We began with a 68-residue helical minibinder whose first helix lay along a largely helical surface of the actinomycete protein LmbU, with its second helix covering the target's N-terminal end. Every structure and binding effect you will meet here was predicted by computation, and none was measured.

The target sequence was: MSMEAWRNLGQQIEAIANSSSWWLGDWLIYGQSEFPNRYKHAIAQTSLDYQTLRNYAWVARSFKPNQRLAELSFQHHAEVAGMDPEERGRLLKQAVEHGWSRNELRRQVRARRTTAEEERPVPLKIKPNDDQRERWQAAAQHTSQDLLTWITTSLDDAVETIPTAEG

The starting binder was: SEEEFLRGFRFILLQQMAADRMSKLAAADEEGQERALRLLGKYKEFAEAVAAGADNSVFDEFEEEINQ

On the binder's first helix, F5, F9 and I12 gathered around the target's W27, while Q15, A19 and M22 continued toward the target's I16 and I13. From the second helix, binder Y43 also met target I16, and binder K44 hydrogen-bonded to target Q12. Each new design was made from the best one so far, which I'll call the parent sequence, and compared with it.

The first design carried F9W, Q15M and Q16R. Binder F9 had sat among the target's L24, W27, L28 and A42, Q15 had rested on target I16 and S20, and Q16 had only grazed target S20 and L24. Predicted affinity increased greatly. W9 added target T46, M15 added target S19 and W23, and R16 lay against target S20, L24 and Y56, hydrogen-bonding to S21 and Y56. The larger reach probably filled the interface better, though no single change could take the credit. This became the parent sequence.

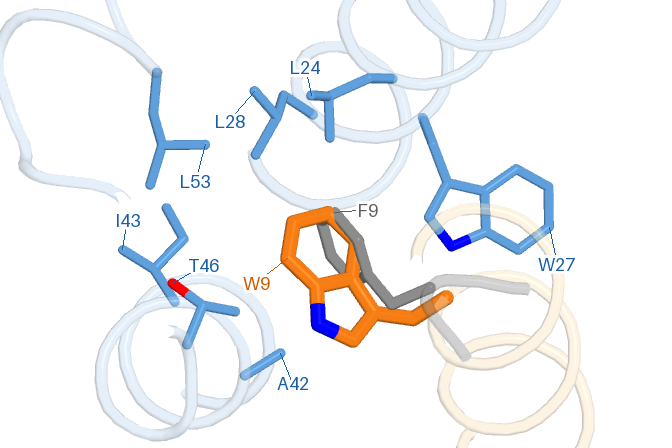
F9W, with the old side chain in gray, the new one in orange, and target residues including L24, W27, A42 and T46 in blue. In every panel, a dashed line is a polar contact in that particular model; the text counts only contacts that most of the models share.

Next came Y43M, replacing the second-helix tyrosine that leaned on the target's I16. The result was a large decrease in predicted affinity. M43 still touched I16, and binder R16 gained a hydrogen bond to target S20, but binder F11 lost target W23 and binder M15 lost target S19 and S20. Perhaps the rigid ring had helped seat the neighbouring helix.

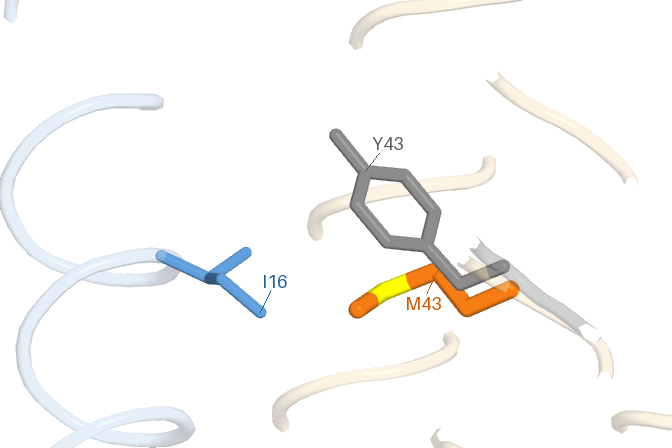
Y43M beside the target's I16.

G8D put an aspartate in the first helix, where glycine had hardly reached the target's W27. Predicted affinity increased substantially, and the change was kept. D8 made little more of W27, and binder W9 lost target L28, so the contacts did not explain the gain. Glycine tends to destabilize helices, and replacing it may have steadied this one.

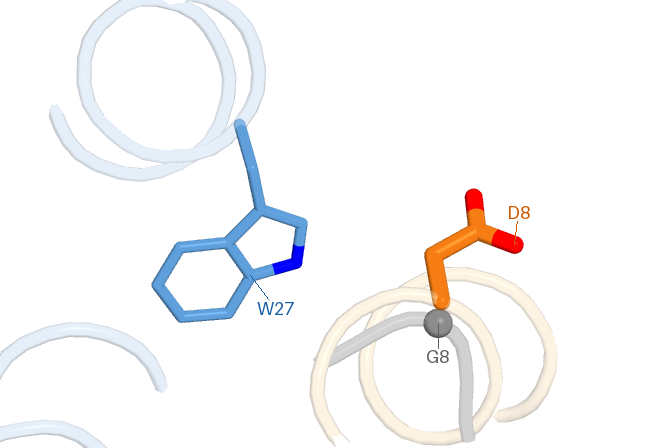
G8D near the target's W27.

The following design combined E2D, A26Q and K44E. Binder E2 had touched target F35 and formed a salt bridge with target R38, A26 had skimmed target W6, L9 and I13, and K44 had hydrogen-bonded to target Q12. Predicted affinity was essentially unchanged, so the parent sequence stayed. D2 kept the salt bridge, Q26 settled against all three of its neighbours and hydrogen-bonded to the W6 backbone, and E44 lost the bond to Q12. A gain and a loss may have cancelled.

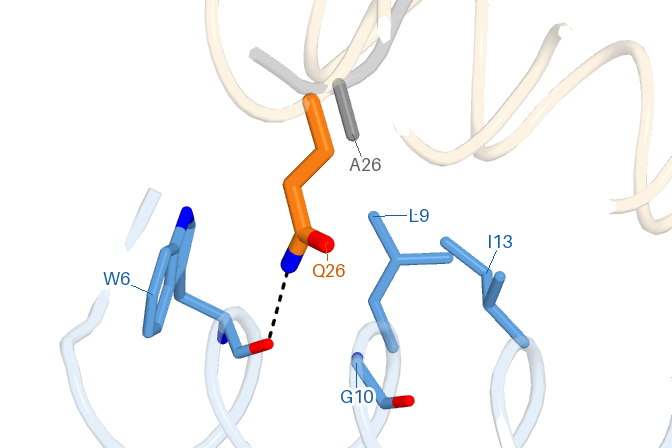
A26Q with the target's W6, L9, G10 and I13.

Now consider W9F, L37A and F59V together. Binder W9 had been surrounded by the target's L24, W27, A42, I43 and T46, L37 had rested on target M1 and L9, and F59, on the third helix, had no lasting target contact. Predicted affinity increased, and all three changes entered the parent sequence. The restored F9 traded target I43 for H41 and Q45, A37 largely let go of the target, and V59 stayed out of the interface. The smaller ring may have fitted better, but its contribution was never isolated.

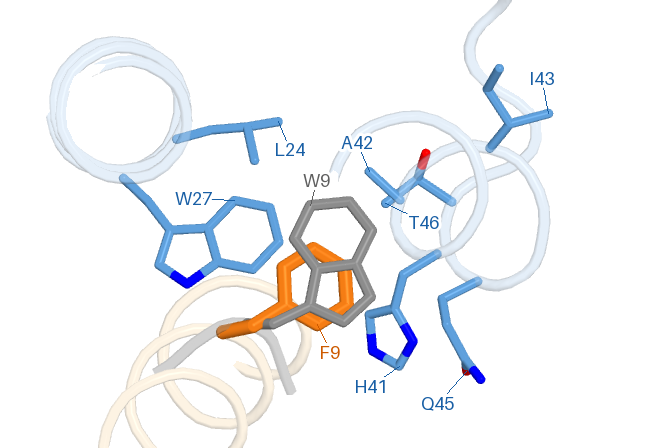
W9F among the target's L24, W27, H41, A42, Q45 and T46.

A19L enlarged a first-helix alanine that sat against the target's I16 and A17. Here predicted affinity decreased sharply. L19 reached target I13 and kept A17 but left I16, and binder R16 rearranged its contacts at target S20 and L48. My reading is that the helices came too close here to accommodate leucine without shifting.

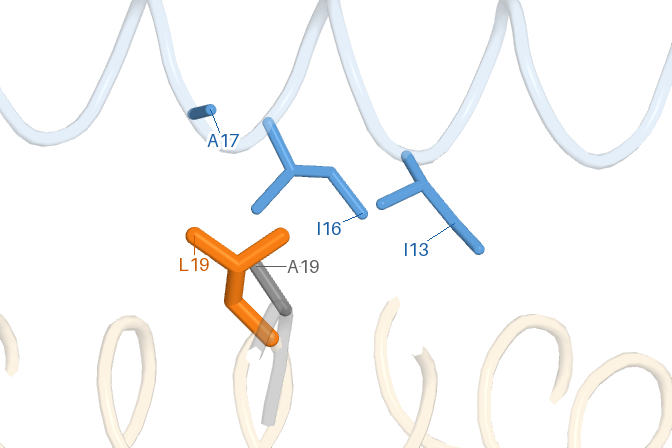
A19L facing the target's I13, I16 and A17.

Y43F removed just the hydroxyl from the binder ring lying on target I16. Predicted affinity held about level, and the parent sequence kept its tyrosine. F43 made the same contact. Set beside the methionine result, this suggested that the aromatic ring mattered and the hydroxyl was dispensable.

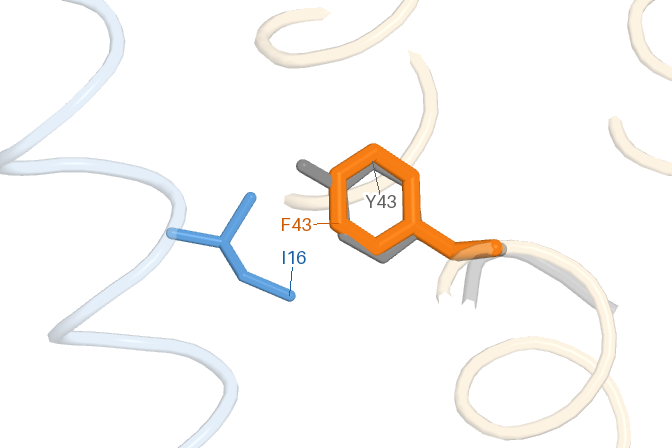
Y43F beside the target's I16.

R16Y replaced an arginine whose only steady contact, in the current parent sequence, was with the target's S20. A large decrease in predicted affinity followed. Y16 itself touched target S20, L24, L48 and Y56 and hydrogen-bonded to Y56, and binder D8 and F9 gained contacts too. However, binder F5 lost its backbone hydrogen bond to target W27, F11 lost target W23, and M15 lost target I16. Making room for a stiff ring probably disturbed the rest of the helix.

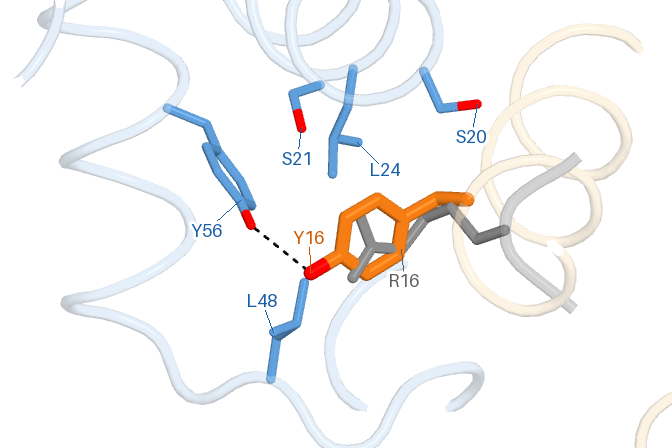
R16Y with the target's S20, S21, L24, L48 and Y56.

Another design joined A19L, E30D and Y43F. Binder A19 had met target I16 and A17, E30 had hydrogen-bonded to the backbone of target M1, and Y43 had lain on target I16. Predicted affinity decreased greatly. The binder could not be placed reliably, so there were no new contacts to interpret. Given the earlier single changes, A19L was the likeliest cause, although E30D may have contributed.

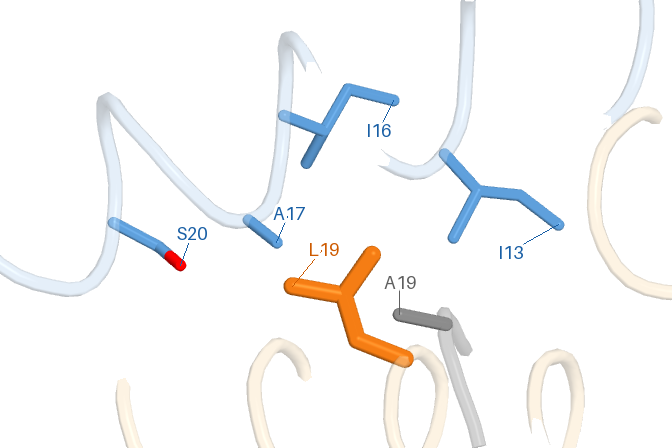
A19L with the target's I13, I16, A17 and S20.

Let's move toward the start of the first helix, to F5S. Binder F5 had nestled among the target's W27, Y30, G31, F35 and R38, with a backbone hydrogen bond to W27. With serine there, predicted affinity decreased steeply. S5 kept the backbone bond and added hydrogen bonds to target W27 and Y39, but of the ring's packing only the F35 contact remained. Polar bonds apparently could not replace a large nonpolar surface in this aromatic pocket.

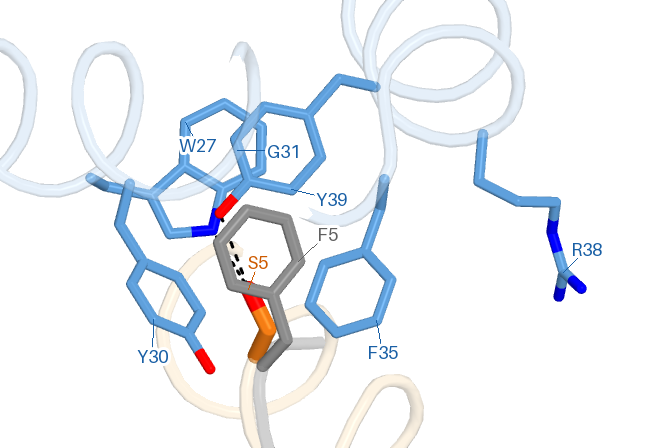
F5S among the target's W27, Y30, G31, F35, R38 and Y39.

F5P exchanged that same ring, between target W27 and F35, for proline. The decrease in predicted affinity was again large. P5 retained the backbone bond and touched F35, as binder L6 now did too, but it no longer packed against the rest of the pocket. Proline is often tolerated near the start of a helix, so the missing ring seemed the simpler explanation.

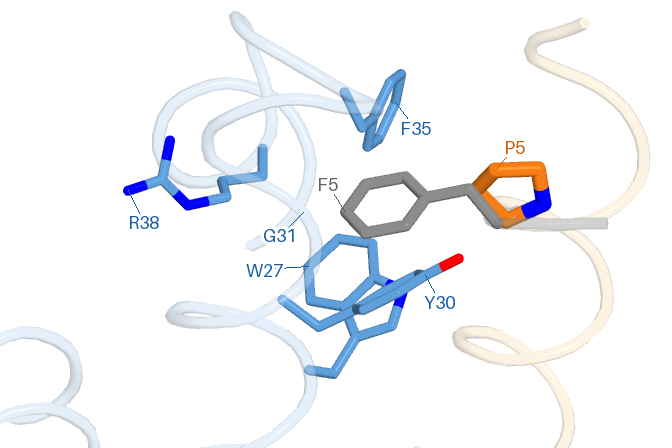
F5P among the target's W27, Y30, G31, F35 and R38.

M15Q, R16Q and A37L returned three positions to their starting residues. Binder M15 had spanned target I16, S19, S20 and W23, R16 had touched target S20, and A37 had only brushed target M1 and L9. Predicted affinity decreased by a wide margin. Q15 held just S20 and W23, Q16 scarcely met the target, and L37 regained M1 and L9. The polar glutamines probably covered the middle of the interface less well.

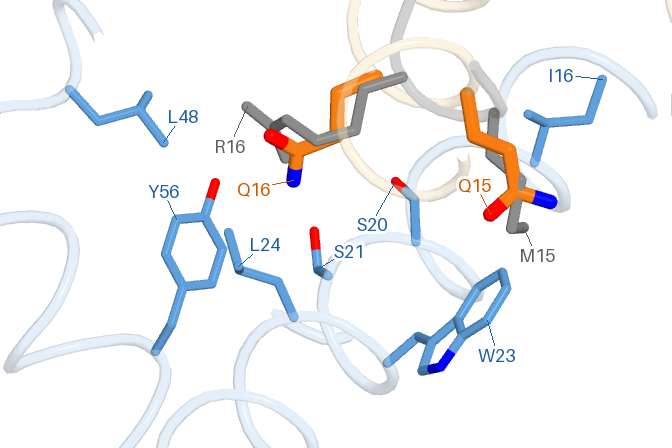
M15Q and R16Q with target residues including I16, S20, W23, L24 and Y56.

Then A37L was made alone, at the alanine just within reach of target M1 and L9. Predicted affinity stayed about the same, and the change was not kept. Leucine recovered both contacts to no evident benefit, which pointed to the glutamine pair as the source of the previous loss.

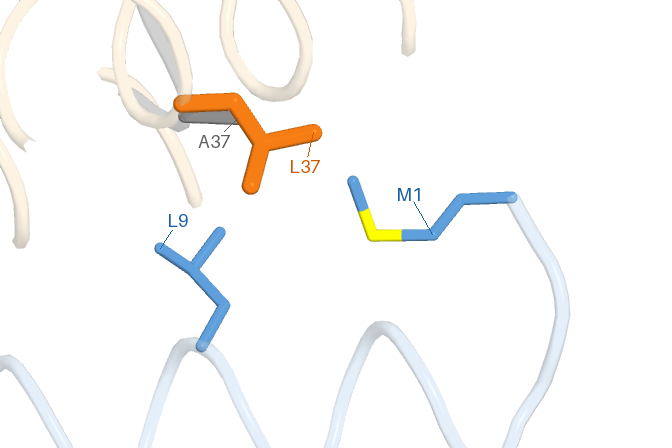
A37L beside the target's M1 and L9.

F5Y, L6Q and R16E came as a group. Binder F5 had filled the pocket beside target W27, L6 had leaned on target H41, and R16 on target S20. This design showed a large decrease in predicted affinity. Y5 hydrogen-bonded to the backbone of target W27 and G31 but lost R38, while Q6 bonded to H41 and E16 to S20. Stripping water from these polar groups may have cost more than the bonds repaid, and the charge reversal at binder position 16 was another suspect.

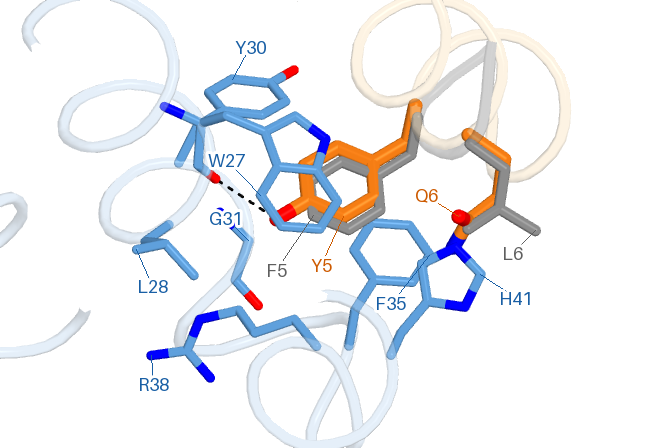
F5Y and L6Q with target residues including W27, G31, F35, R38 and H41.

R16K kept the positive charge on the binder residue next to target S20. Predicted affinity decreased. K16 still touched S20, so the contacts offered no explanation. Charge alone seemed insufficient, and arginine's broad, flat tip may have suited this surface better than lysine's compact one.

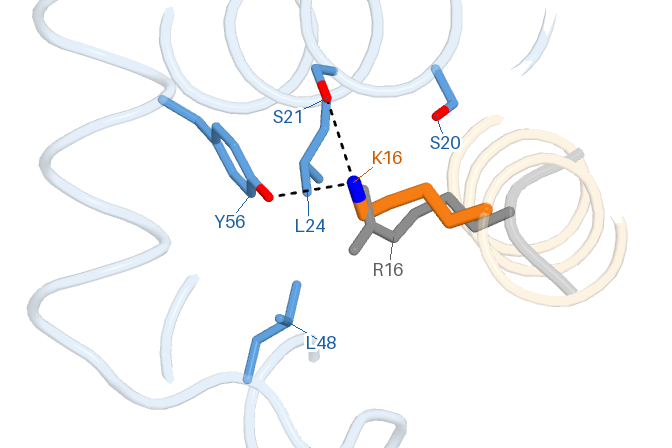
R16K with the target's S20, S21, L24, L48 and Y56.

What about M15S, R16M and A37L? Binder M15 had covered target I16, S19, S20 and W23, R16 had met target S20, and A37 had grazed target M1 and L9. There was no appreciable change in predicted affinity, and the parent sequence stood. S15 nearly lost contact, M16 spread across target S20, L24 and Y56, and L37 again met M1 and L9. A flexible, nonpolar side chain at 16 may have made up for the one removed at 15, and a positive charge was apparently not essential.

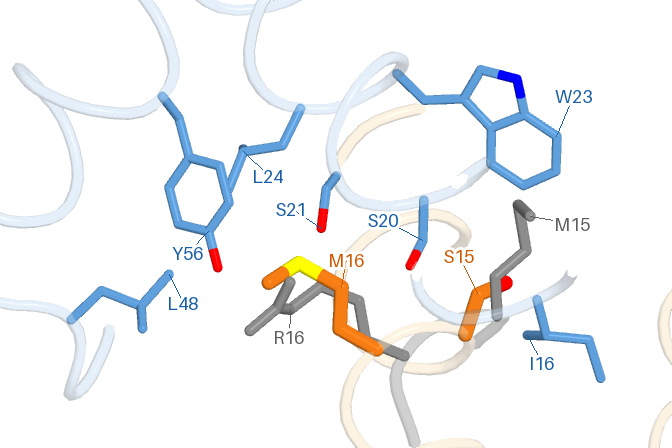
R16M and M15S with target residues including I16, S20, W23, L24 and Y56.

A further design brought together F5Q, M15S and E34F. Binder F5 had occupied the pocket between target W27 and F35, M15 had stretched from target I16 to W23, and E34, on the second helix, had only faintly met target M1. Predicted affinity decreased markedly. Q5 and S15 were both almost out of contact, although F34 rested on M1, binder L6 and F9 picked up target Y39, and binder L13 picked up target A42. Losing the ring at 5 was the probable cause, in line with serine and proline there, but the changes were not separated.

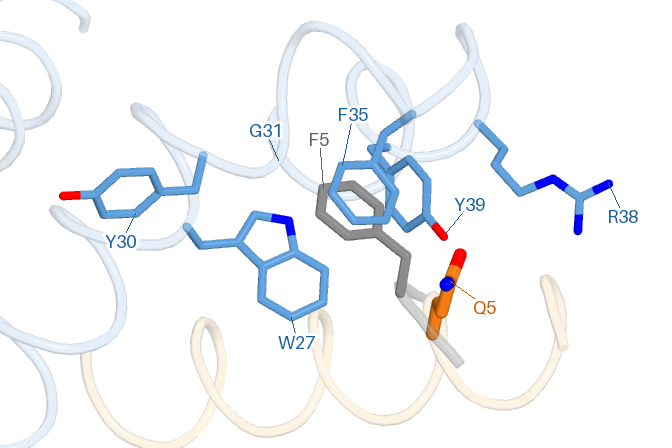
F5Q among the target's W27, Y30, G31, F35, R38 and Y39.

The best design overall was therefore the parent sequence formed by W9F, L37A and F59V. It differed from the start by G8D, Q15M, Q16R, L37A and F59V, its predicted affinity was greatly increased, and its interface was modelled with confidence.

Its sequence was: SEEEFLRDFRFILLMRMAADRMSKLAAADEEGQERAARLLGKYKEFAEAVAAGADNSVVDEFEEEINQ

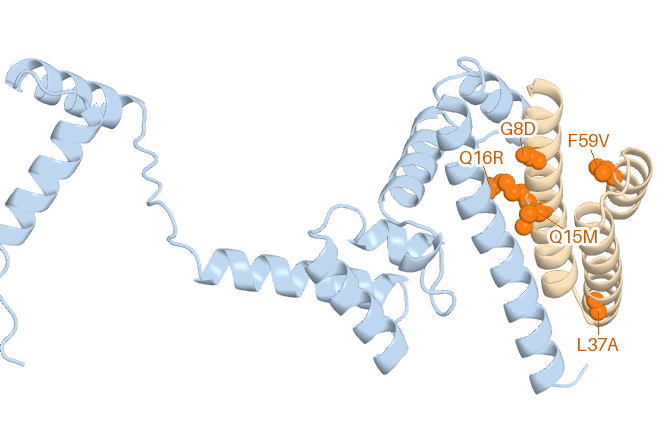
The whole final complex, with the target in pale blue, the binder in pale orange, and side chains that differ from the start as orange spheres.

So what did this target want from a binder? The predictions favored a mostly nonpolar face on the first helix, with F5 in the pocket of target W27, Y30, G31 and F35, and with F9 and I12 over target L24 and W27. In the middle, they favored long, flexible side chains around target S20: methionine at 15 with arginine at 16, although serine with methionine did about as well in one design. They also favored a small alanine at 19 and an aromatic ring at 43, both against target I16, and aspartate over glycine at 8. Binder position 37 accepted either alanine or leucine.

The changes to avoid, by these predictions, were removing the ring at binder position 5 or 43, putting leucine at 19, using tyrosine or lysine at 16, and pairing glutamines at 15 and 16. Extra hydrogen bonds were a poor guide, since several designs gained them while losing nonpolar packing, and their predicted affinity decreased.